The target is an SRPBCC domain-containing protein from Halobacteria.

Target sequence: MPSVQASVEIAAPPSAVWAVLVGFETYREWNPLIRRVDGRPEPGHRLRVVIAQRGLPPTLIAPEVTRVVPERELSWRSAAPIPGAFDASHSFLLEPVDGGSRTRFTQTETFGGVAGALVSVALCGRVREGFVSMNGALRDRVEARERRRRE

Starting minibinder sequence: DIIEKVIELLKKVISQEPLDEEFRKELKELVEEYENGGSEKDFYRKLRKIAERFISSPEGQAYFGFRFIFMILREVAKQQEEEEEE

Backbone model:
């Protein structure tokens, strides 16, 4: 199954990264890829998420949260309302590094269904660009908050 | 084969009850024209135009699942048209 992944290291512990990641109310302030998230990050709950990809109009999705491990993982899955046509599983992963003083933040998207086989032809580069852009913005926001907290 | 996967995806989309009837009819006609001997060039050109209209339509604005499928279809069609113009 085709997948897209991007990682960044953030000079902050996983707790600091997690606080920004699940602080859905502030996404509009910093997040270039995910403009809005409404809902609770709890397994089985549906969210309403607005995605902005370069060259494409903003898109509303309603993924179901599949896994929440505080300070480690937030995952969700969305599917077209067409059985077997398309689904996507998205994961935000936080790994403590450097004794927990830094975090490796990874976004992964795995595509399924008939359309999943076409994604590498059409959209993987654009999807990865979105992850890279969000990763940089998340790092910048977390690190700026960490500097202010220490001062 | 890319075109075979595209047609398989279109047939799944066509069978969906929520799809607007105008788009359903257009997609059915597109697939039938190709299956009755139409060219790949004509198929992809028409597919791209249909997908572009869907993406900017009210239905295309409503849900990522349908919208994303049509974005994939548009990009595949564009790429296949460009390869045919060599």
């Amino acid at each position: 199954m085709p997948s897209v992944q991007a990682s960044v290291e953030i000079a902050a512990p996983p707790s600091a990264v997690w606080a920004v990641l699940v602080g859905f109310e502030t996404y509009r302030e910093w997040n270039p890829l995910i403009r809005r998230v409404d809902g609770r990050p709890e397994p089985g709950h549906r969210l309403r998420v607005v995605i902005a990809q370069r060259g494409l109009p903003p898109t509303l999705i309603a993924p179901e949260v599949t896994r929440v491990v505080p300070e480690r993982e937030l995952s969700w899955r969305s599917a077209a309302p067409i059985p077997g046509a398309f689904d996507a599983s998205h994961s935000f992963l936080l790994e403590p590094v450097d004794g927990g003083s830094r975090t490796r933040f990874t976004q992964t998207e795995t595509f399924g269904g008939v359309a999943g086989a076409l994604v590498s032809v059409a959209l993987c580069g654009r999807v990865r660009e979105g992850f890279v852009s969000m990763n940089g913005a998340l790092r910048d926001r977390v690190e700026a908050r960490e500097r202010r907290r220490r001062e | 084969d890319i075109i075979e996967k595209v047609i398989e995806l279109l047939k799944k989309v066509i069978s969906q009850e929520p799809l607007d009837e105008e788009f359903r009819k257009e997609l059915k006609e597109l697939v039938e024209e190709y299956e009755n001997g139409g060219s790949e060039k004509d198929f992809y050109r028409k597919l791209r135009k249909i997908a572009e209209r869907f993406i900017s339509s009210p239905e295309g604005q409503a849900y990522f699942g349908f919208r994303f499928i049509f974005m994939i279809l548009r990009e595949v069609a564009k790429q296949q048209e460009e390869e045919e113009e060599e």

Every structure and outcome here is a computed prediction about the interface, and none was measured in a laboratory.

In round 1, the swap K12L in the binder's first helix ranked about the same as the starting design and was not kept. Lysine had rested against the target's G84, A85 and V114. Leucine held A85 and V114 but lost G84, while elsewhere binder V76 met target L118. Simply replacing the charge with a hydrophobic side chain brought no gain.

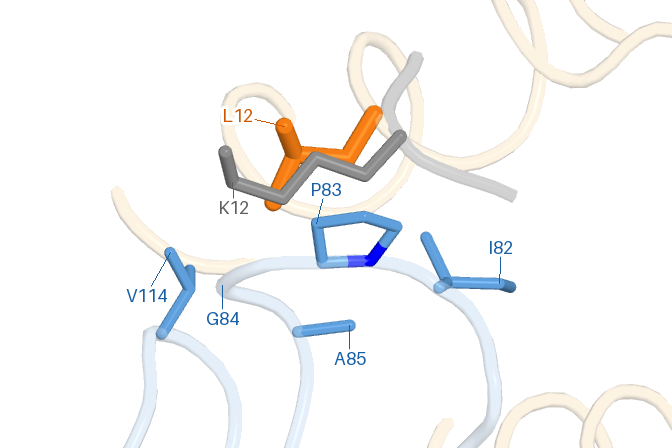
Binder swap K12L, with the old side chain in gray, the new one in orange, and target I82, P83, G84, A85 and V114 in blue. Throughout, dashed lines are the polar contacts of just the one model drawn; some don't hold up in repeat predictions, and the text doesn't count them.

Round 2 tried K5D, also in the first helix, and the ranking held level, so the starting design stayed. The shorter aspartate still touched target L118 but no longer reached A117. Since the charge was reversed without penalty, a positive charge here was probably contributing little.

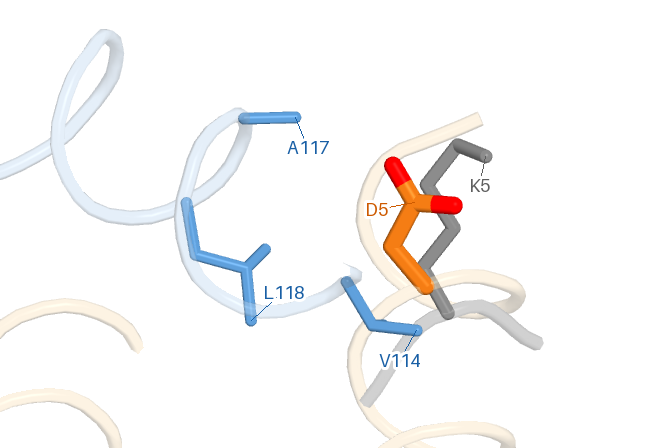
Binder swap K5D beside target V114, A117 and L118.

Round 3 combined L9F in the first helix with F66R and R74K in the fifth, ranked far worse, and was discarded. Binder L9 had lain against target A85 and A115, and binder F66 against I82, while R74 only grazed target G55 and L56. The variant could not be placed reliably on the target. Crowding at position 9 or a charge beside the hydrophobic I82 might have been responsible, but neither was tested alone.

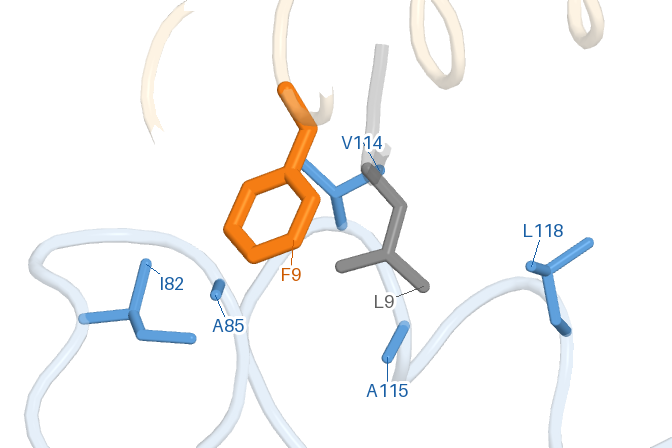
Binder swap L9F, laid onto the earlier design's pose, near target I82, A85, V114, A115 and L118.

M71L, I72D and R74A, all in the fifth helix, together ranked worse in round 4 and were dropped. Leucine at 71 preserved the contact with target L56, and alanine at 74 made no lasting contact. Binder I72 had touched target F86 and V119, whereas aspartate sat among L118, V119 and L123. Burying a charge among hydrophobic side chains is usually costly, which makes I72D a plausible but unproven cause.

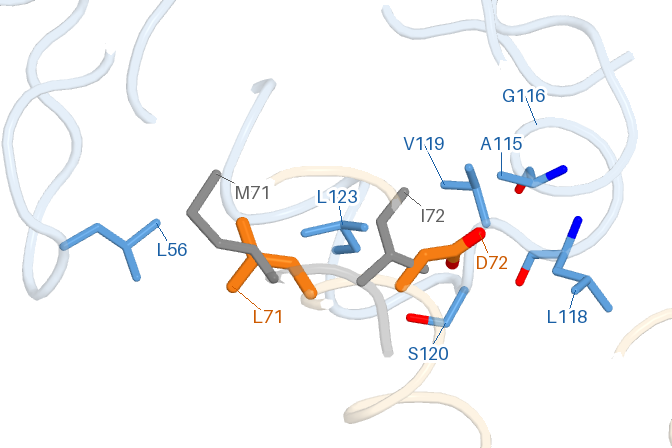
Binder swaps I72D and M71L, with target residues including L56, L118, V119 and L123.

In round 5, K12M ranked better and became the best design so far. Methionine touched the same target residues as lysine: G84, A85 and V114. Unbranched like lysine but uncharged, it may have suited this nonpolar patch while keeping the reach to G84 that leucine had lacked.

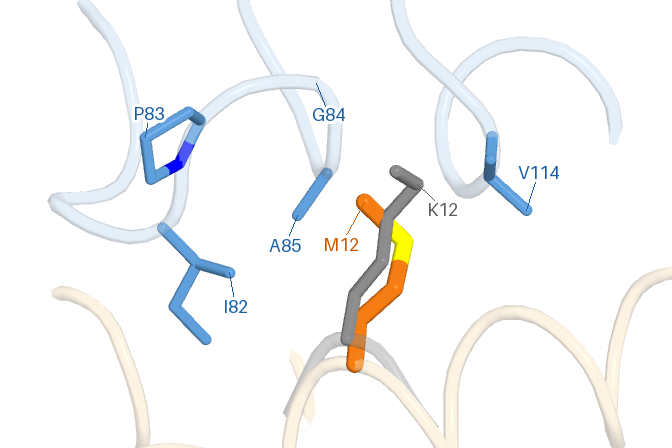
Binder swap K12M beside target I82, P83, G84, A85 and V114.

Round 6 added V6A to that design, with no real change in rank, and the swap was not kept. Valine in the first helix had leaned on target L118, which alanine scarcely reached. This particular contact seemed dispensable.

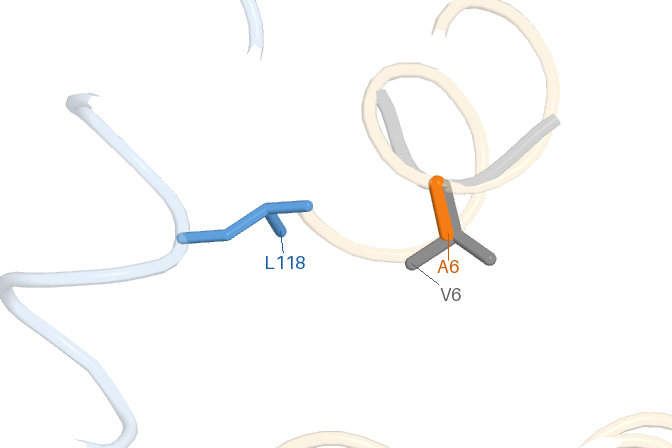
Binder swap V6A next to target L118.

With E8R in round 7, the ranking again stayed level, and glutamate remained. Both side chains lay against target V114 from the first helix. The contact probably came from the hydrocarbon portion they share, leaving the sign of the charge unimportant.

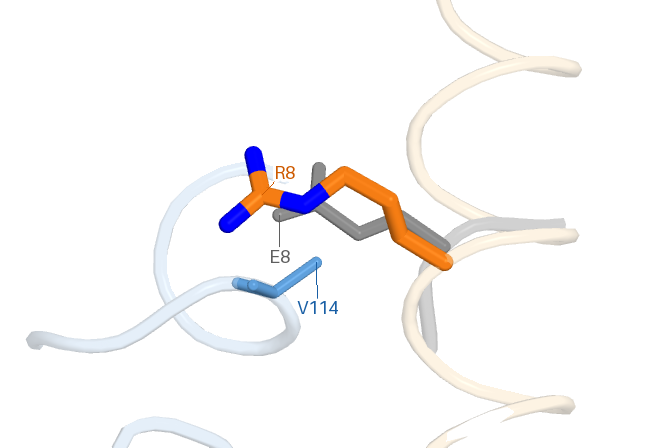
Binder swap E8R next to target V114.

Round 8 made R74K, E75N and V76L in the fifth helix, and the result ranked far worse. Binder E75 had touched target L56 and L123 and formed a salt bridge with R126, but asparagine touched only A122. Lysine at 74 lost a faint contact with the target's G55 to P57 loop, while leucine at 76 kept target L118 and added V121. Losing the salt bridge is a likely explanation, although the swaps were not separated. None was carried forward.

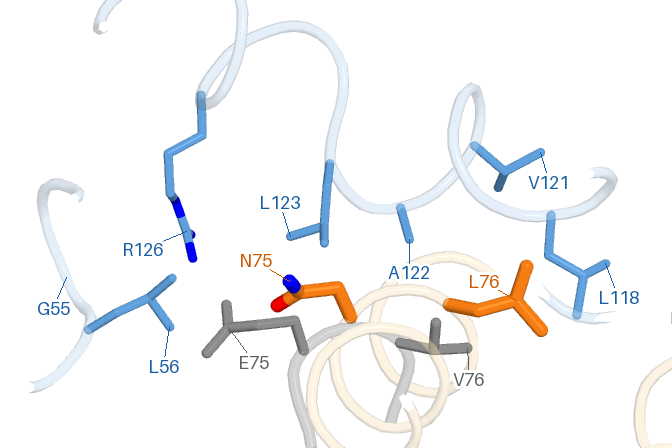
Binder swaps E75N and V76L, with target residues including L56, L118, V121, A122, L123 and R126.

V6A, M71F and Q79I ranked about even with the best design so far in round 9 and were set aside. Methionine at 71 had touched target L56 and P57, whereas phenylalanine spread across Q53, G55, L56, L123 and R126. Isoleucine at 79 gave up a hydrogen bond to the target's V121 backbone and gained A122, and alanine at 6 again fell nearly short of L118. Gains and losses may have cancelled, or each may have mattered little.

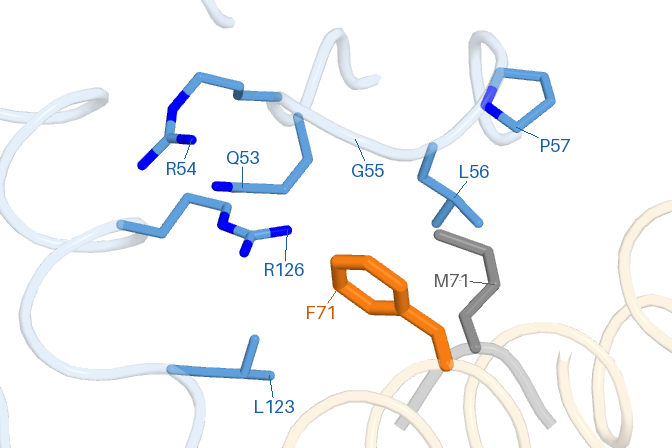
Binder swap M71F among target Q53 to P57, L123 and R126.

Round 10 brought together R45K, I69F and M71F, which ranked better and were all carried forward. Position 45, in the binder's third helix, had no stable target contact before or after. In the fifth helix, I69 had touched target A80, while F69 reached F86 and A115. Binder F71 spanned target L56, L123 and R126. The rings may have filled hydrophobic space well enough to outweigh contacts lost with target L60, I82 and A85. Round 9 hinted that I69F mattered, but the accompanying swaps differed, so the credit stayed with the group.

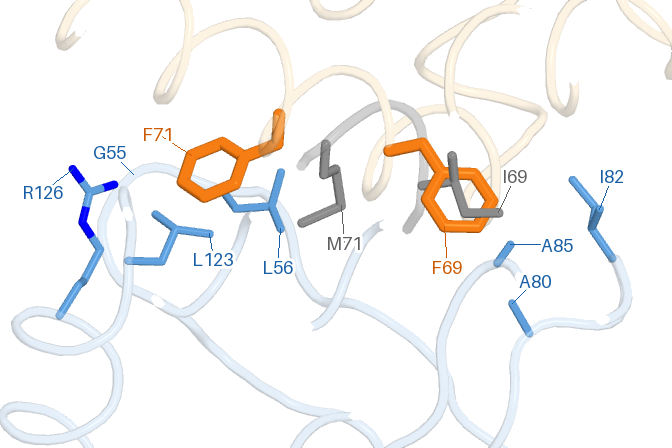
Binder swaps M71F and I69F, with target G55, L56, A80, I82, A85, L123 and R126.

In round 11, V6G, R67Y and F68V ranked far worse and were rejected. Binder F68 had rested on target F86, a contact that valine did not maintain. Tyrosine at 67 merely brushed target P57, where arginine had covered both L56 and P57, and glycine at 6 hardly touched L118. All three swaps thinned the interface, and glycine can also destabilize a helix, so the cause may have been shared.

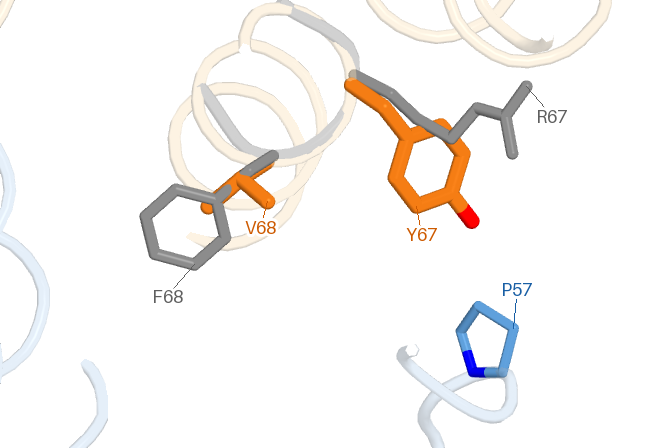
Binder swaps R67Y and F68V near target P57, with the old binder laid onto the new pose.

Tested alone in round 12, Q79I left the rank essentially unchanged and was not adopted. Glutamine in the fifth helix had touched target V121 and hydrogen bonded to its backbone. Isoleucine lay against V121 and A122, apparently a fair trade of polar bonding for hydrophobic contact.

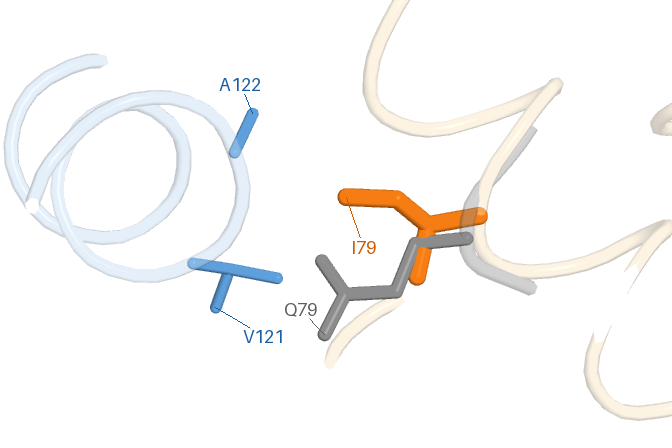
Binder swap Q79I beside target V121 and A122.

Round 13 tried K5F, which ranked far worse, so lysine stayed. Phenylalanine touched target A117 and L118 just as lysine had, and the contacts do not explain the drop. A more hydrophobic side chain was evidently no guarantee of improvement, even beside nonpolar target residues.

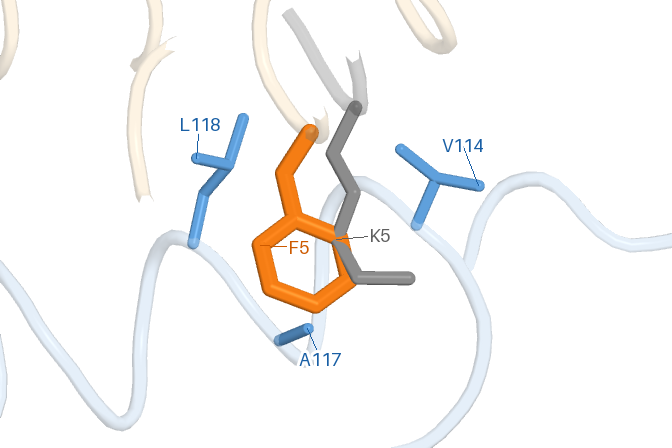
Binder swap K5F beside target V114, A117 and L118.

I72L, in round 14, ranked on a par with the best design so far and was not kept. Isoleucine had touched target L118 and V119, and leucine added A115 and L123, while binder K5 lost target A117. The site seemed to accept either shape of a medium-sized aliphatic side chain.

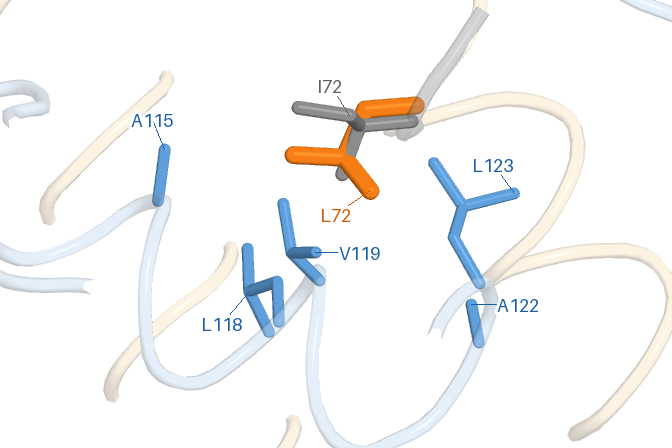
Binder swap I72L among target A115, L118, V119, A122 and L123.

In round 15, F69N ranked far worse and was discarded. Phenylalanine had nestled against target F86 and A115, and with asparagine the prediction gave no dependable binding arrangement. This single swap suggested that the interface relied on hydrophobic bulk at 69, which the original isoleucine had also offered but a small polar amide could not.

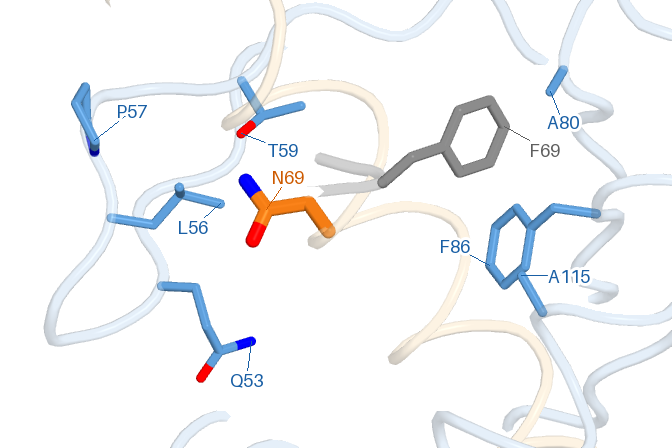
Binder swap F69N, laid onto the earlier design's pose, with target residues including A80, F86 and A115.

Round 16 combined E8L, R67H and F71R, and the design ranked worse, so none was retained. Leucine at 8 still touched target V114. Histidine at 67 lost target L56 and only grazed P57, while arginine at 71 lay on L56 and P57 without reaching L123 or R126. Repulsion from target R126 may have turned that arginine away, though its effect could not be separated from those of the other swaps.

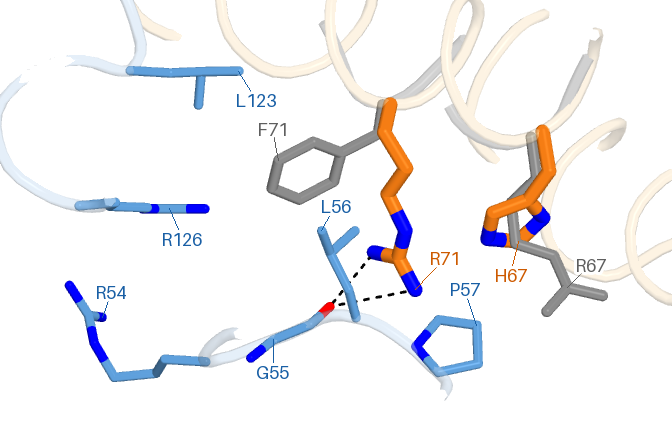
Binder swaps F71R and R67H near target R54 to P57, L123 and R126.

G65V ranked better in round 17, giving a new best design so far. Glycine in the fifth helix had made no consistent contact, whereas valine reached P81 in a target loop. The added side chain probably filled a gap against the nonpolar proline ring, and replacing a flexible glycine may also have steadied the helix.

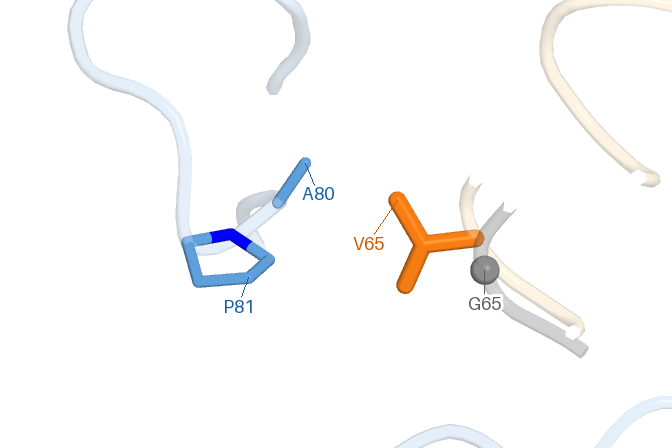
Binder swap G65V beside target A80 and P81.

Round 18 introduced I72Y, which ranked far worse and was not kept. Isoleucine had sat against target L118 and V119, but tyrosine touched only L123. Binder L9 and V76 also lost target L118, and binder F71 lost L123. The large ring with its polar hydroxyl probably did not fit, shifting the neighboring side chains off the target helix.

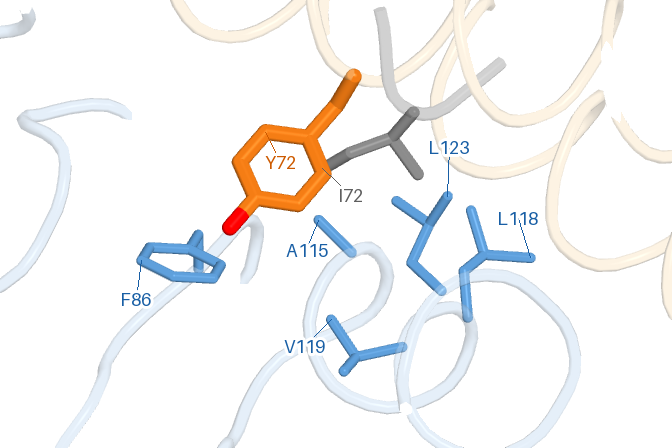
Binder swap I72Y among target F86, A115, L118, V119 and L123.

The best design overall came from round 17 and carried K12M, R45K, G65V, I69F and M71F. It ranked far better than the start, and its interface was predicted with confidence.

Final sequence: DIIEKVIELLKMVISQEPLDEEFRKELKELVEEYENGGSEKDFYKKLRKIAERFISSPEGQAYFVFRFFFFILREVAKQQEEEEEE

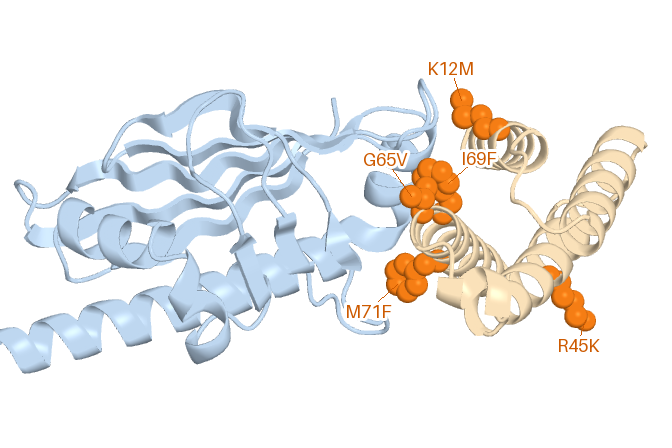
The whole final complex, with the target in pale blue, the binder in pale orange, and side chains that differ from the start as orange spheres.

The predictions favored a largely hydrophobic binder face built from the first and fifth helices. In the fifth, they favored valine at 65 against target P81, phenylalanine at 69 against A80, A85, F86 and A115, and isoleucine or leucine at 72 against L118 and V119. In the first, they favored a flexible, uncharged methionine at 12 over target G84, A85 and V114. Grouped swaps gave less certain support to leucine at 9 against target A115 and L118, arginine at 67 beside P57, phenylalanine at 68 against F86, phenylalanine at 71 between L56 and L123, and glutamate at 75 paired with R126.

Binder positions 6, 8 and 79 tolerated alanine, arginine and isoleucine respectively, and position 5 tolerated aspartate. The clearest things to avoid for predicted binding were a small polar residue at 69, tyrosine at 72 and phenylalanine at 5. With less certainty, the predictions also disfavored placing a charge at 66, 71 or 72, shrinking the side chain at 68, and giving up the salt bridge at 75.